# Substitutions in a minibinder against a cyanobacterial nucleic acid-binding protein

The target was a nucleic acid-binding protein from Cyanophyceae, possibly a single domain of it.

Target sequence: MTVICNATPLINFAAIARLDILPAIFERIIIPQAVYDETTGSGFPGTPFVLQAIASGWLQVRPVATIAPIIPVELDDGEREAIALAIEIAERRILLDEREARQIAQRLGLQVMGTLGILLLAKNNQTIPQVRPILDNTMNVAQYWVSAALYAQVLQLAGEDI

Starting binder sequence: RRRRRRRRNRRRRRRRRRIRRLFNKALFLVIASLARNDGDDGDDARNSRYSISLEEFVLEMLFVIRWLQDQ

Folding the sequences together gives this model.
């Protein structure tokens, strides 16, 4: 299935050199121009993996024509463009991690998944044998914040609790 | 050939069981979250835009299961 993706899920997997997880779950990932600019123009160490994903064809850049006025200007450019692109091409599935962006996307009828949901899908599909090592790397390397309670719940759902 | 088909069918059955277990666990977490005050102090200790609440994550899990069912 096709999904629209914001920068954060892309950064998380690119930073830990595990961008391979994404095409194992999704047939096609579409990012807006702002997400491309953020992940390739910032000195981000994961940039070579993002560029390789584009060259491979499973990650596609698609500029959004207009930003619907209902989308708050307070969101980051990548978030605004990802939500606008999802509306414009009628793609209901969007990858977002930021709380405000997720809430807005849900109010607009979009189906939201973040980094944690992707990891659970990946284990369920046997793309990864364990969630814990990948999650620990995203927290330590990509600086993805996860509360202790949420960390424990993710591992419980994965069947990796103590 | 018949062995390959049997192995493929067993893998599909195991995959369906894993999805059902994930659904049941996610549903249990929704019910448990509604029955208790989900005031984990650790969630509010950081001013991070990447932090989601347990309630938001439980709702996400329902969409994860829906995605799996649509495949």
């Amino acid at each position: 299935m096709t999904v629209i993706c914001n920068a954060t899920p892309l950064i998380n997997f690119a930073a830990i050199a595990r961008l391979d997880i994404l095409p194992a779950i999704f047939e096609r990932i579409i990012i807006p121009q702002a997400v491309y600019d953020e992940t390739t123009g910032s000195g981000f160490p994961g940039t070579p993996f993002v560029l390789q994903a584009i060259a491979s064809g499973w990650l596609q850049v698609r500029p959004v024509a207009t930003i619907a006025p209902i989308i708050p200007v307070e969101l980051d450019d990548g978030e605004r463009e990802a939500i606008a692109l999802a509306i414009e091409i009628a793609e209901r599935r969007i990858l977002l991690d930021e709380r405000e962006a997720r809430q807005i996307a849900q109010r607009l009828g979009l189906q939201v998944m973040g980094t944690l949901g992707i990891l659970l899908l990946a284990k369920n599909n046997q793309t990864i044998p364990q969630v814990r090592p990948i999650l620990d790397n995203t927290m330590n390397v990509a600086q993805y914040w996860v509360s202790a309670a949420l960390y424990a719940q993710v591992l419980q759902l994965a069947g990796e609790d103590i | 050939r018949r062995r390959r088909r049997r192995r493929r069918n067993r893998r599909r059955r195991r995959r369906r069981r894993r999805i059902r277990r994930l659904f049941n666990k996610a549903l249990f977490l929704v019910i448990a979250s509604l029955a208790r005050n989900d005031g984990d102090d650790g969630d509010d200790a950081r001013n991070s835009r990447y932090s989601i609440s347990l309630e938001e994550f439980v709702l996400e899990m329902l969409f994860v299961i829906r995605w799996l069912q649509d495949q």

All structures and effects on binding were computed rather than measured, and may be mistaken.

## Trial 1: Arg18 to Gln, Arg49 to His

Replacing these two binder arginines, in the first helix and the loop, was predicted to be neutral. Neither the start nor this less positive variant docked convincingly, and the start remained the running best.

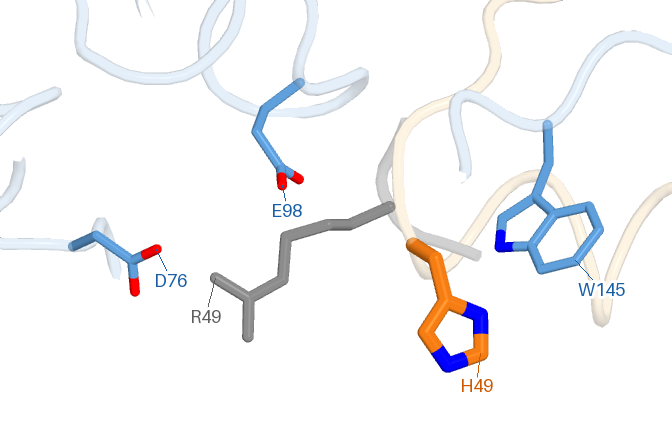
Binder Arg49 to His near target Asp76, Glu98 and Trp145, with the old side chain gray, the new one orange and target residues blue. In every panel, a dashed line is a polar contact in that particular model; a bond that most other predictions lack is treated as absent in the text.

## Trial 2: Ala26 to Phe, Leu29 to His, Arg49 to Gln, Met61 to Ile

These substitutions, spanning both binder helices and the loop, scored level with the running best and were dropped. Placement on the target stayed uncertain despite the new rings.

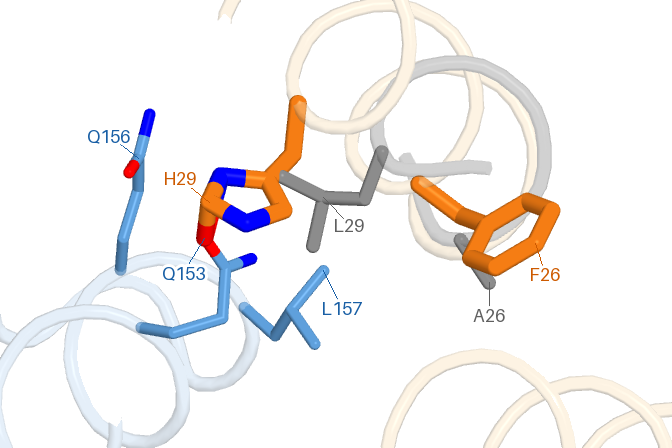
Binder Leu29 to His and Ala26 to Phe, with target Gln153, Gln156 and Leu157.

## Trial 3: Asp70 to Glu

Lengthening this acid at the end of the binder's second helix made no appreciable predicted difference. The charge was unchanged, no dependable pose emerged, and Asp70 stayed.

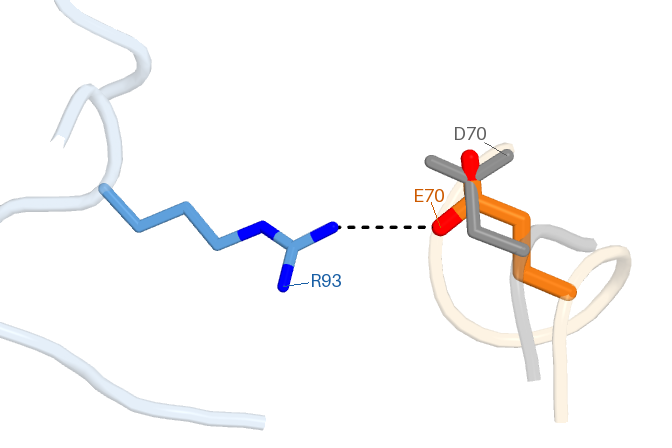
Binder Asp70 to Glu, with target Arg93.

## Trial 4: Arg18 to Gln, Ser48 to Pro, Phe57 to Ile, Arg66 to His

This set came out behind in the prediction and was discarded. It removed two binder charges, a loop's flexibility at one position and a second-helix ring, but without reliable contacts none could be blamed.

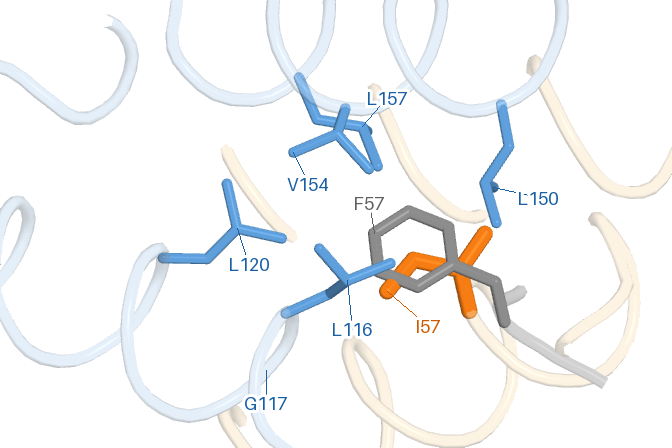
Binder Phe57 to Ile, with target Leu116, Leu120, Leu150, Val154 and Leu157.

## Trial 5: Arg46 to Ala, Phe57 to Leu

Trimming a binder loop arginine and putting leucine at 57 was predicted to be neutral, so neither was kept. Leucine preserved hydrophobic character, though the docking was still unresolved.

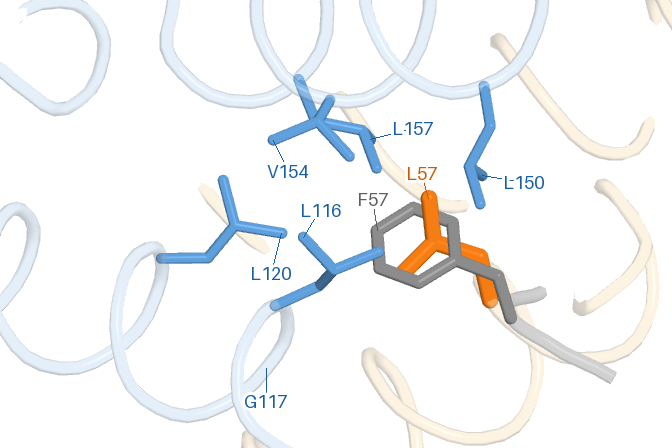
Binder Phe57 to Leu, with target Leu116, Leu120, Leu150, Val154 and Leu157.

## Trial 6: Arg18 to Tyr, Leu22 to Ala

This pair in the binder's first helix scored about the same as the running best and was set aside. Adding a ring and shrinking a side chain one turn away yielded no credible interface.

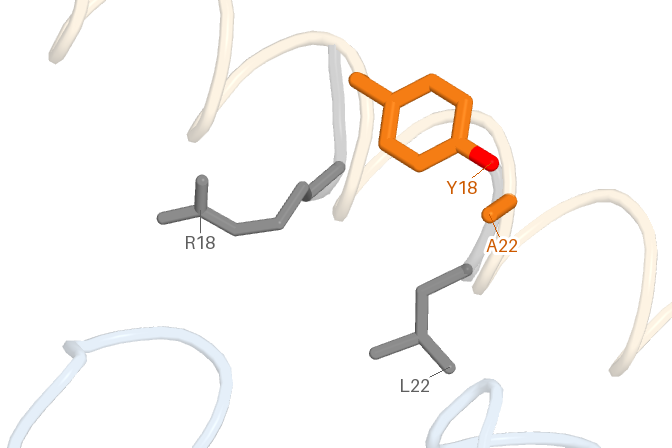
Binder Arg18 to Tyr and Leu22 to Ala, with the old binder overlaid on the new pose and no target residue close enough to draw.

## Trial 7: Leu22 to Asn, Ala26 to Asp

Making these two first-helix binder positions polar left the prediction essentially unchanged, and the start was retained. With no settled pose, this said little about what either position preferred.

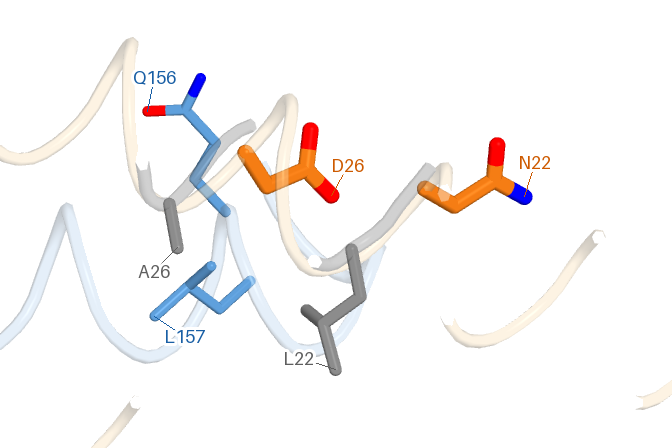
Binder Ala26 to Asp and Leu22 to Asn near target Gln156 and Leu157, with the old binder overlaid on the new pose.

## Trial 8: Leu54 to Asn, Phe57 to Val

The variant with both substitutions was expected to be a weaker binder and was dropped. Each removed hydrophobic bulk from the binder's second helix, a plausible cost, although there were no trustworthy contacts to confirm it.

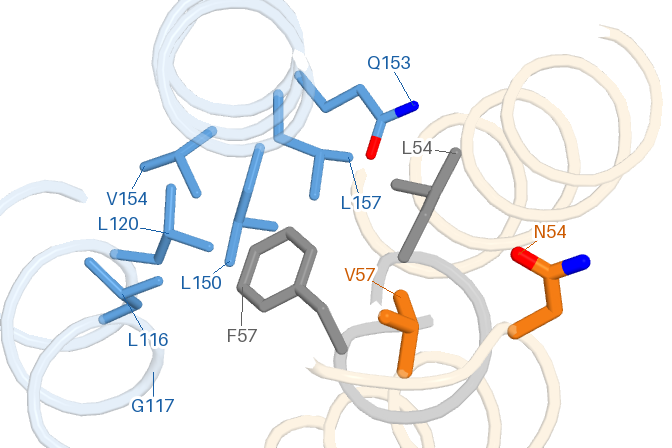
Binder Phe57 to Val and Leu54 to Asn, with target Leu116, Leu120, Leu150, Gln153, Val154 and Leu157.

## Trial 9: Leu29 to Thr, Glu60 to Tyr

Together these scored below the running best, which stood. The binder's first helix lost a leucine and its second an acid, but the uncertain docking offered no explanation.

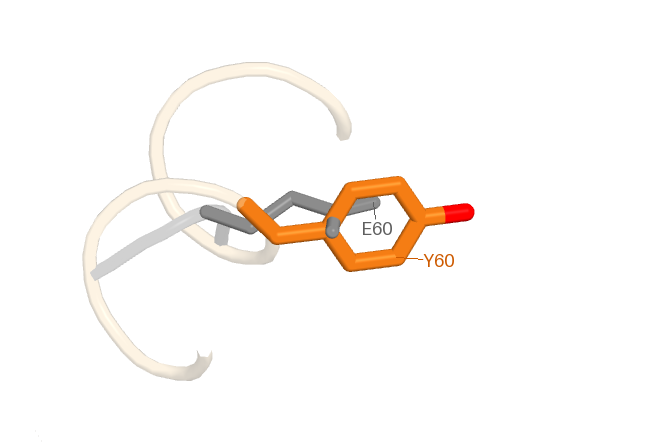
Binder Glu60 to Tyr, with the old binder overlaid on the new pose and no target residue within drawing range.

## Trial 10: Ala26 to Arg, Asp40 to Gly, Asp43 to Glu, Glu60 to Arg

This combination was predicted to be deleterious and was not kept. It added an arginine to each binder helix and altered two loop acids, again without a reliable pose. Both variants lacking Glu60 had fallen behind, which hinted that the acid mattered, though neither isolated it.

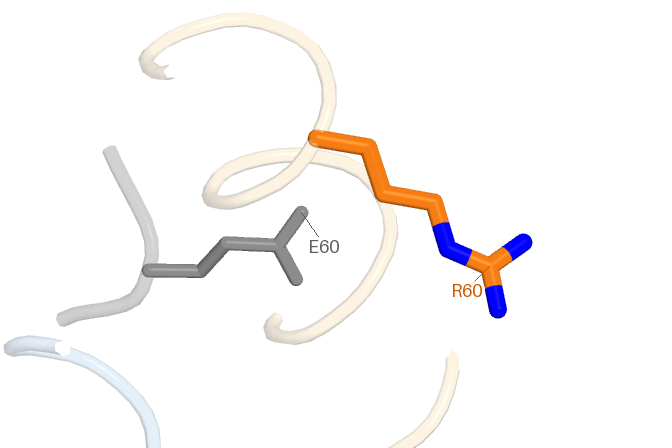
Binder Glu60 to Arg, with the old binder overlaid on the new pose and no target residue near enough to show.

## Trial 11: Asp38 to Ala, Arg46 to Glu, Tyr50 to Glu, Glu56 to Asp

Three changes in the binder's loop and a shorter acid in its second helix came out even in the prediction. The added negative charge brought no definite pose, and the start remained the running best.

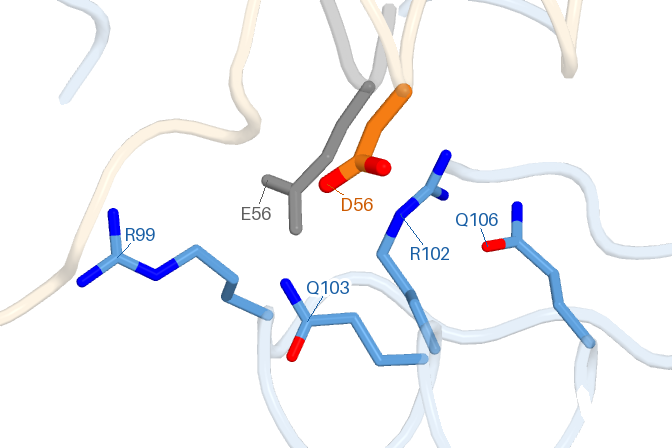
Binder Glu56 to Asp, with target Arg99, Arg102, Gln103 and Gln106.

## Trial 12: Phe63 to Val, Trp67 to Met

This pair came out ahead in the prediction and became the running best. The binder now had a credible pose, with its second helix against the target. Binder Val63 rested on target Gln111, while binder Met67 lay against target Met1, Arg93, Met113 and Leu121. Smaller side chains may have let the helix approach the target's strands, but this trial could not separate the two substitutions.

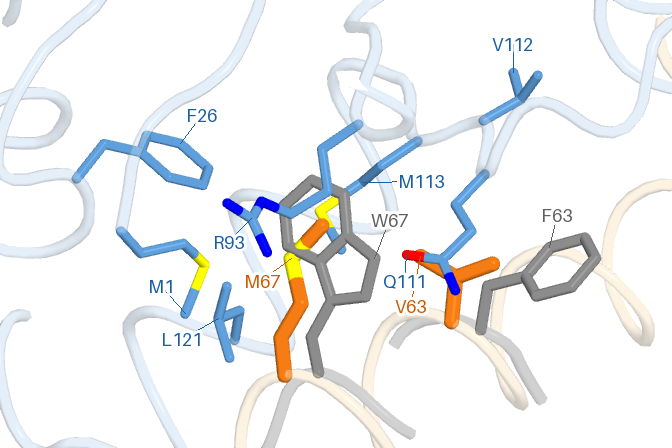
Binder Trp67 to Met and Phe63 to Val, with target Met1, Phe26, Arg93, Gln111, Val112, Met113 and Leu121.

## Trial 13: Met67 to Trp

Restoring binder Trp67 was predicted to be beneficial, and it was carried forward. Tryptophan kept methionine's partners, extended to target Val3, Phe26, Leu95 and Gln111, and hydrogen-bonded to that glutamine. The broad indole probably filled this largely hydrophobic patch better. Nearby, binder Asp70 gained a salt bridge with target Arg93, and binder Gln71 a hydrogen bond to the backbone of target Ile25.

The running best now differed from the start only by Phe63 to Val, which isolated that substitution as helpful. Phenylalanine had presumably been too bulky for the helix to seat.

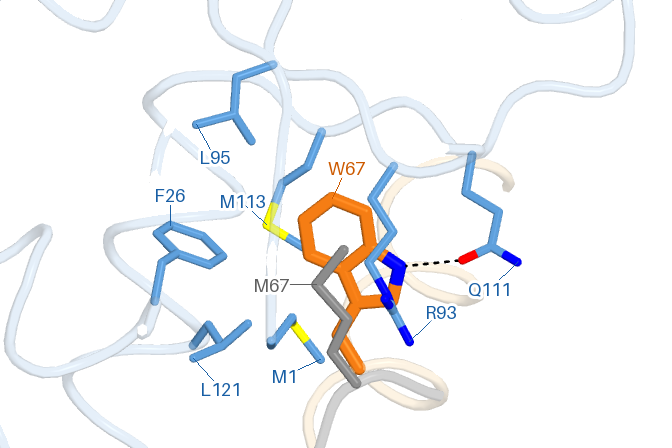
Binder Met67 to Trp, with target Met1, Phe26, Arg93, Leu95, Gln111, Met113 and Leu121.

## Trial 14: Ile19 to Val, Leu29 to Phe, Arg46 to Tyr, Glu56 to Asp

These substitutions scored above the running best, and all were kept. In the binder's first helix, Val19 only grazed target Asn124, as isoleucine had, and Phe29 took over leucine's contacts with target Gln153 and Leu157. Binder loop position 46 had no consistent partner before or after. Binder Asp56 preserved the salt bridge to target Arg99 but gave up packing against it and a hydrogen bond to target Gln103, gaining a backbone hydrogen bond to target Arg102.

Elsewhere, binder Arg18 switched its hydrogen bond from target Asn124 to Gln126, binder Tyr50 moved from target Thr8 to Trp145 and Val146, and binder Leu22 left target Leu157. The interface seemed to have readjusted, and no single substitution could be credited.

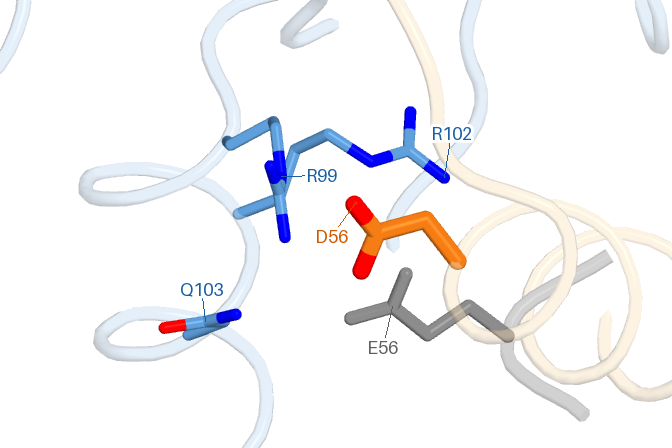
Binder Glu56 to Asp, with target Arg99, Arg102 and Gln103.

## Trial 15: Ala26 to Val, Tyr50 to Glu

With these two changes the design was expected to be a stronger binder, and it became the running best. Binder Val26, like alanine, merely brushed target Leu157. In the binder's loop, Tyr50 had lain against target Trp145, Val146 and Ser147, whereas glutamate only skimmed Trp145 and Ser147. Binder Phe57 also lost contact with target Leu120. These losses did not explain the gain.

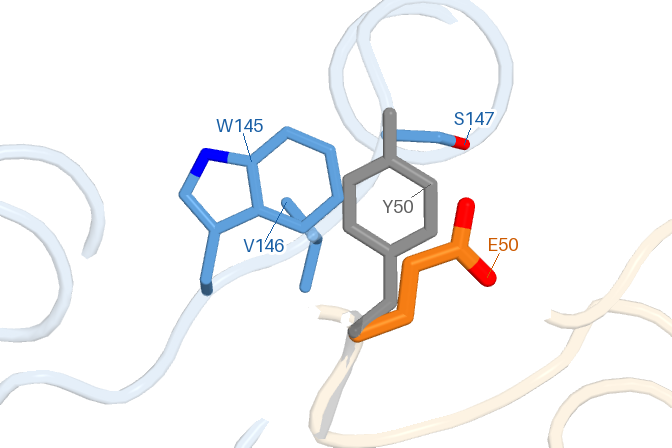
Binder Tyr50 to Glu, with target Trp145, Val146 and Ser147.

## Trial 16: Arg49 to Glu, Ile52 to Arg

This pair in the binder's loop was predicted to be deleterious and was discarded. Binder position 49 lost its faint contact with target Trp145. Binder Ile52 had packed against target Leu116, but arginine lay against target Arg102 instead, bringing like charges together. Binder Ser51 lost its contact with target Tyr144 and its hydrogen bonds to the backbone of target Trp145, now just resting on that residue. Binder Asp56 gained packing and a salt bridge with target Arg102, apparently too little compensation. Arg52 was the likelier culprit, though it was not tested alone.

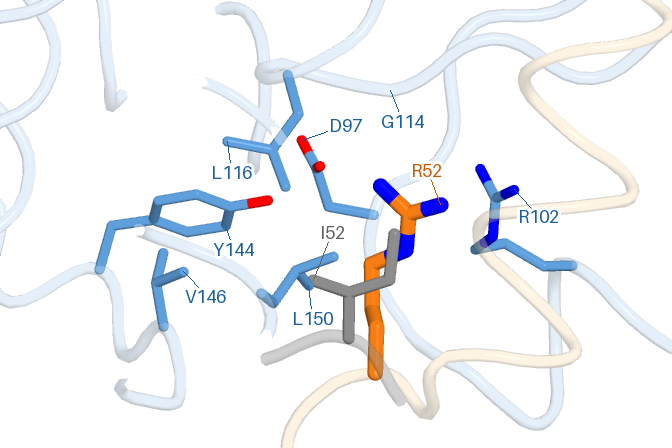
Binder Ile52 to Arg, with target Asp97, Arg102, Leu116, Tyr144, Val146 and Leu150.

## The final design

The best design overall came from trial 15 and scored far above the start, with a confidently predicted interface. It carried Ile19 to Val, Ala26 to Val, Leu29 to Phe, Arg46 to Tyr, Tyr50 to Glu, Glu56 to Asp and Phe63 to Val.

Final binder sequence: RRRRRRRRNRRRRRRRRRVRRLFNKVLFFVIASLARNDGDDGDDAYNSRESISLEDFVLEMLVVIRWLQDQ

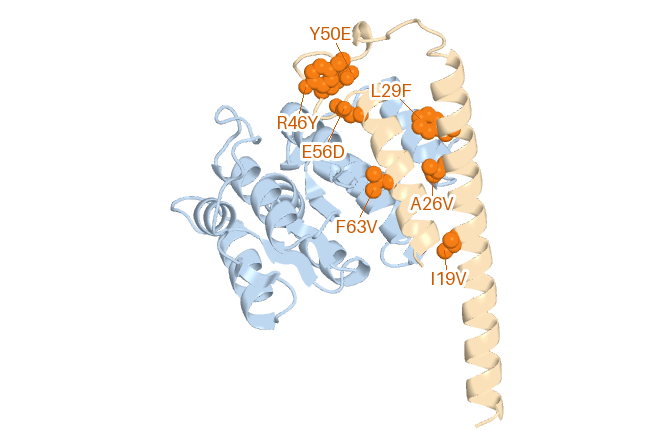
The final complex, with the target pale blue, the binder pale orange and side chains that differ from the start as orange spheres.

## What this target wants from a binder

The predictions favored an interface carried by the binder's second helix. The clearest preferences were a compact valine at binder position 63, against target Gln111, Val112 and Met113, and a tryptophan at 67, covering target Met1, Phe26, Arg93 and Met113 and hydrogen-bonding to Gln111.

The final model also suggested keeping large hydrophobic side chains at binder positions 57 and 61, which between them covered target Leu116, Leu120, Leu150, Val154 and Leu157, with binder Phe29 also on Leu157. An acid suited binder position 60, where glutamate paired with target Arg102 and hydrogen-bonded to the backbone of target Gly114 and Gly117. In the binder's loop, Ile52 supplied hydrophobic contact with target Leu116, and Ser51 bonded to the backbone of target Trp145.

The predictions disfavored phenylalanine at binder position 63 and methionine in place of Trp67. Less certainly, since these changes came in groups, they argued against isoleucine or valine at 57, losing the acid at 60, and a positive charge at 52 beside target Arg102.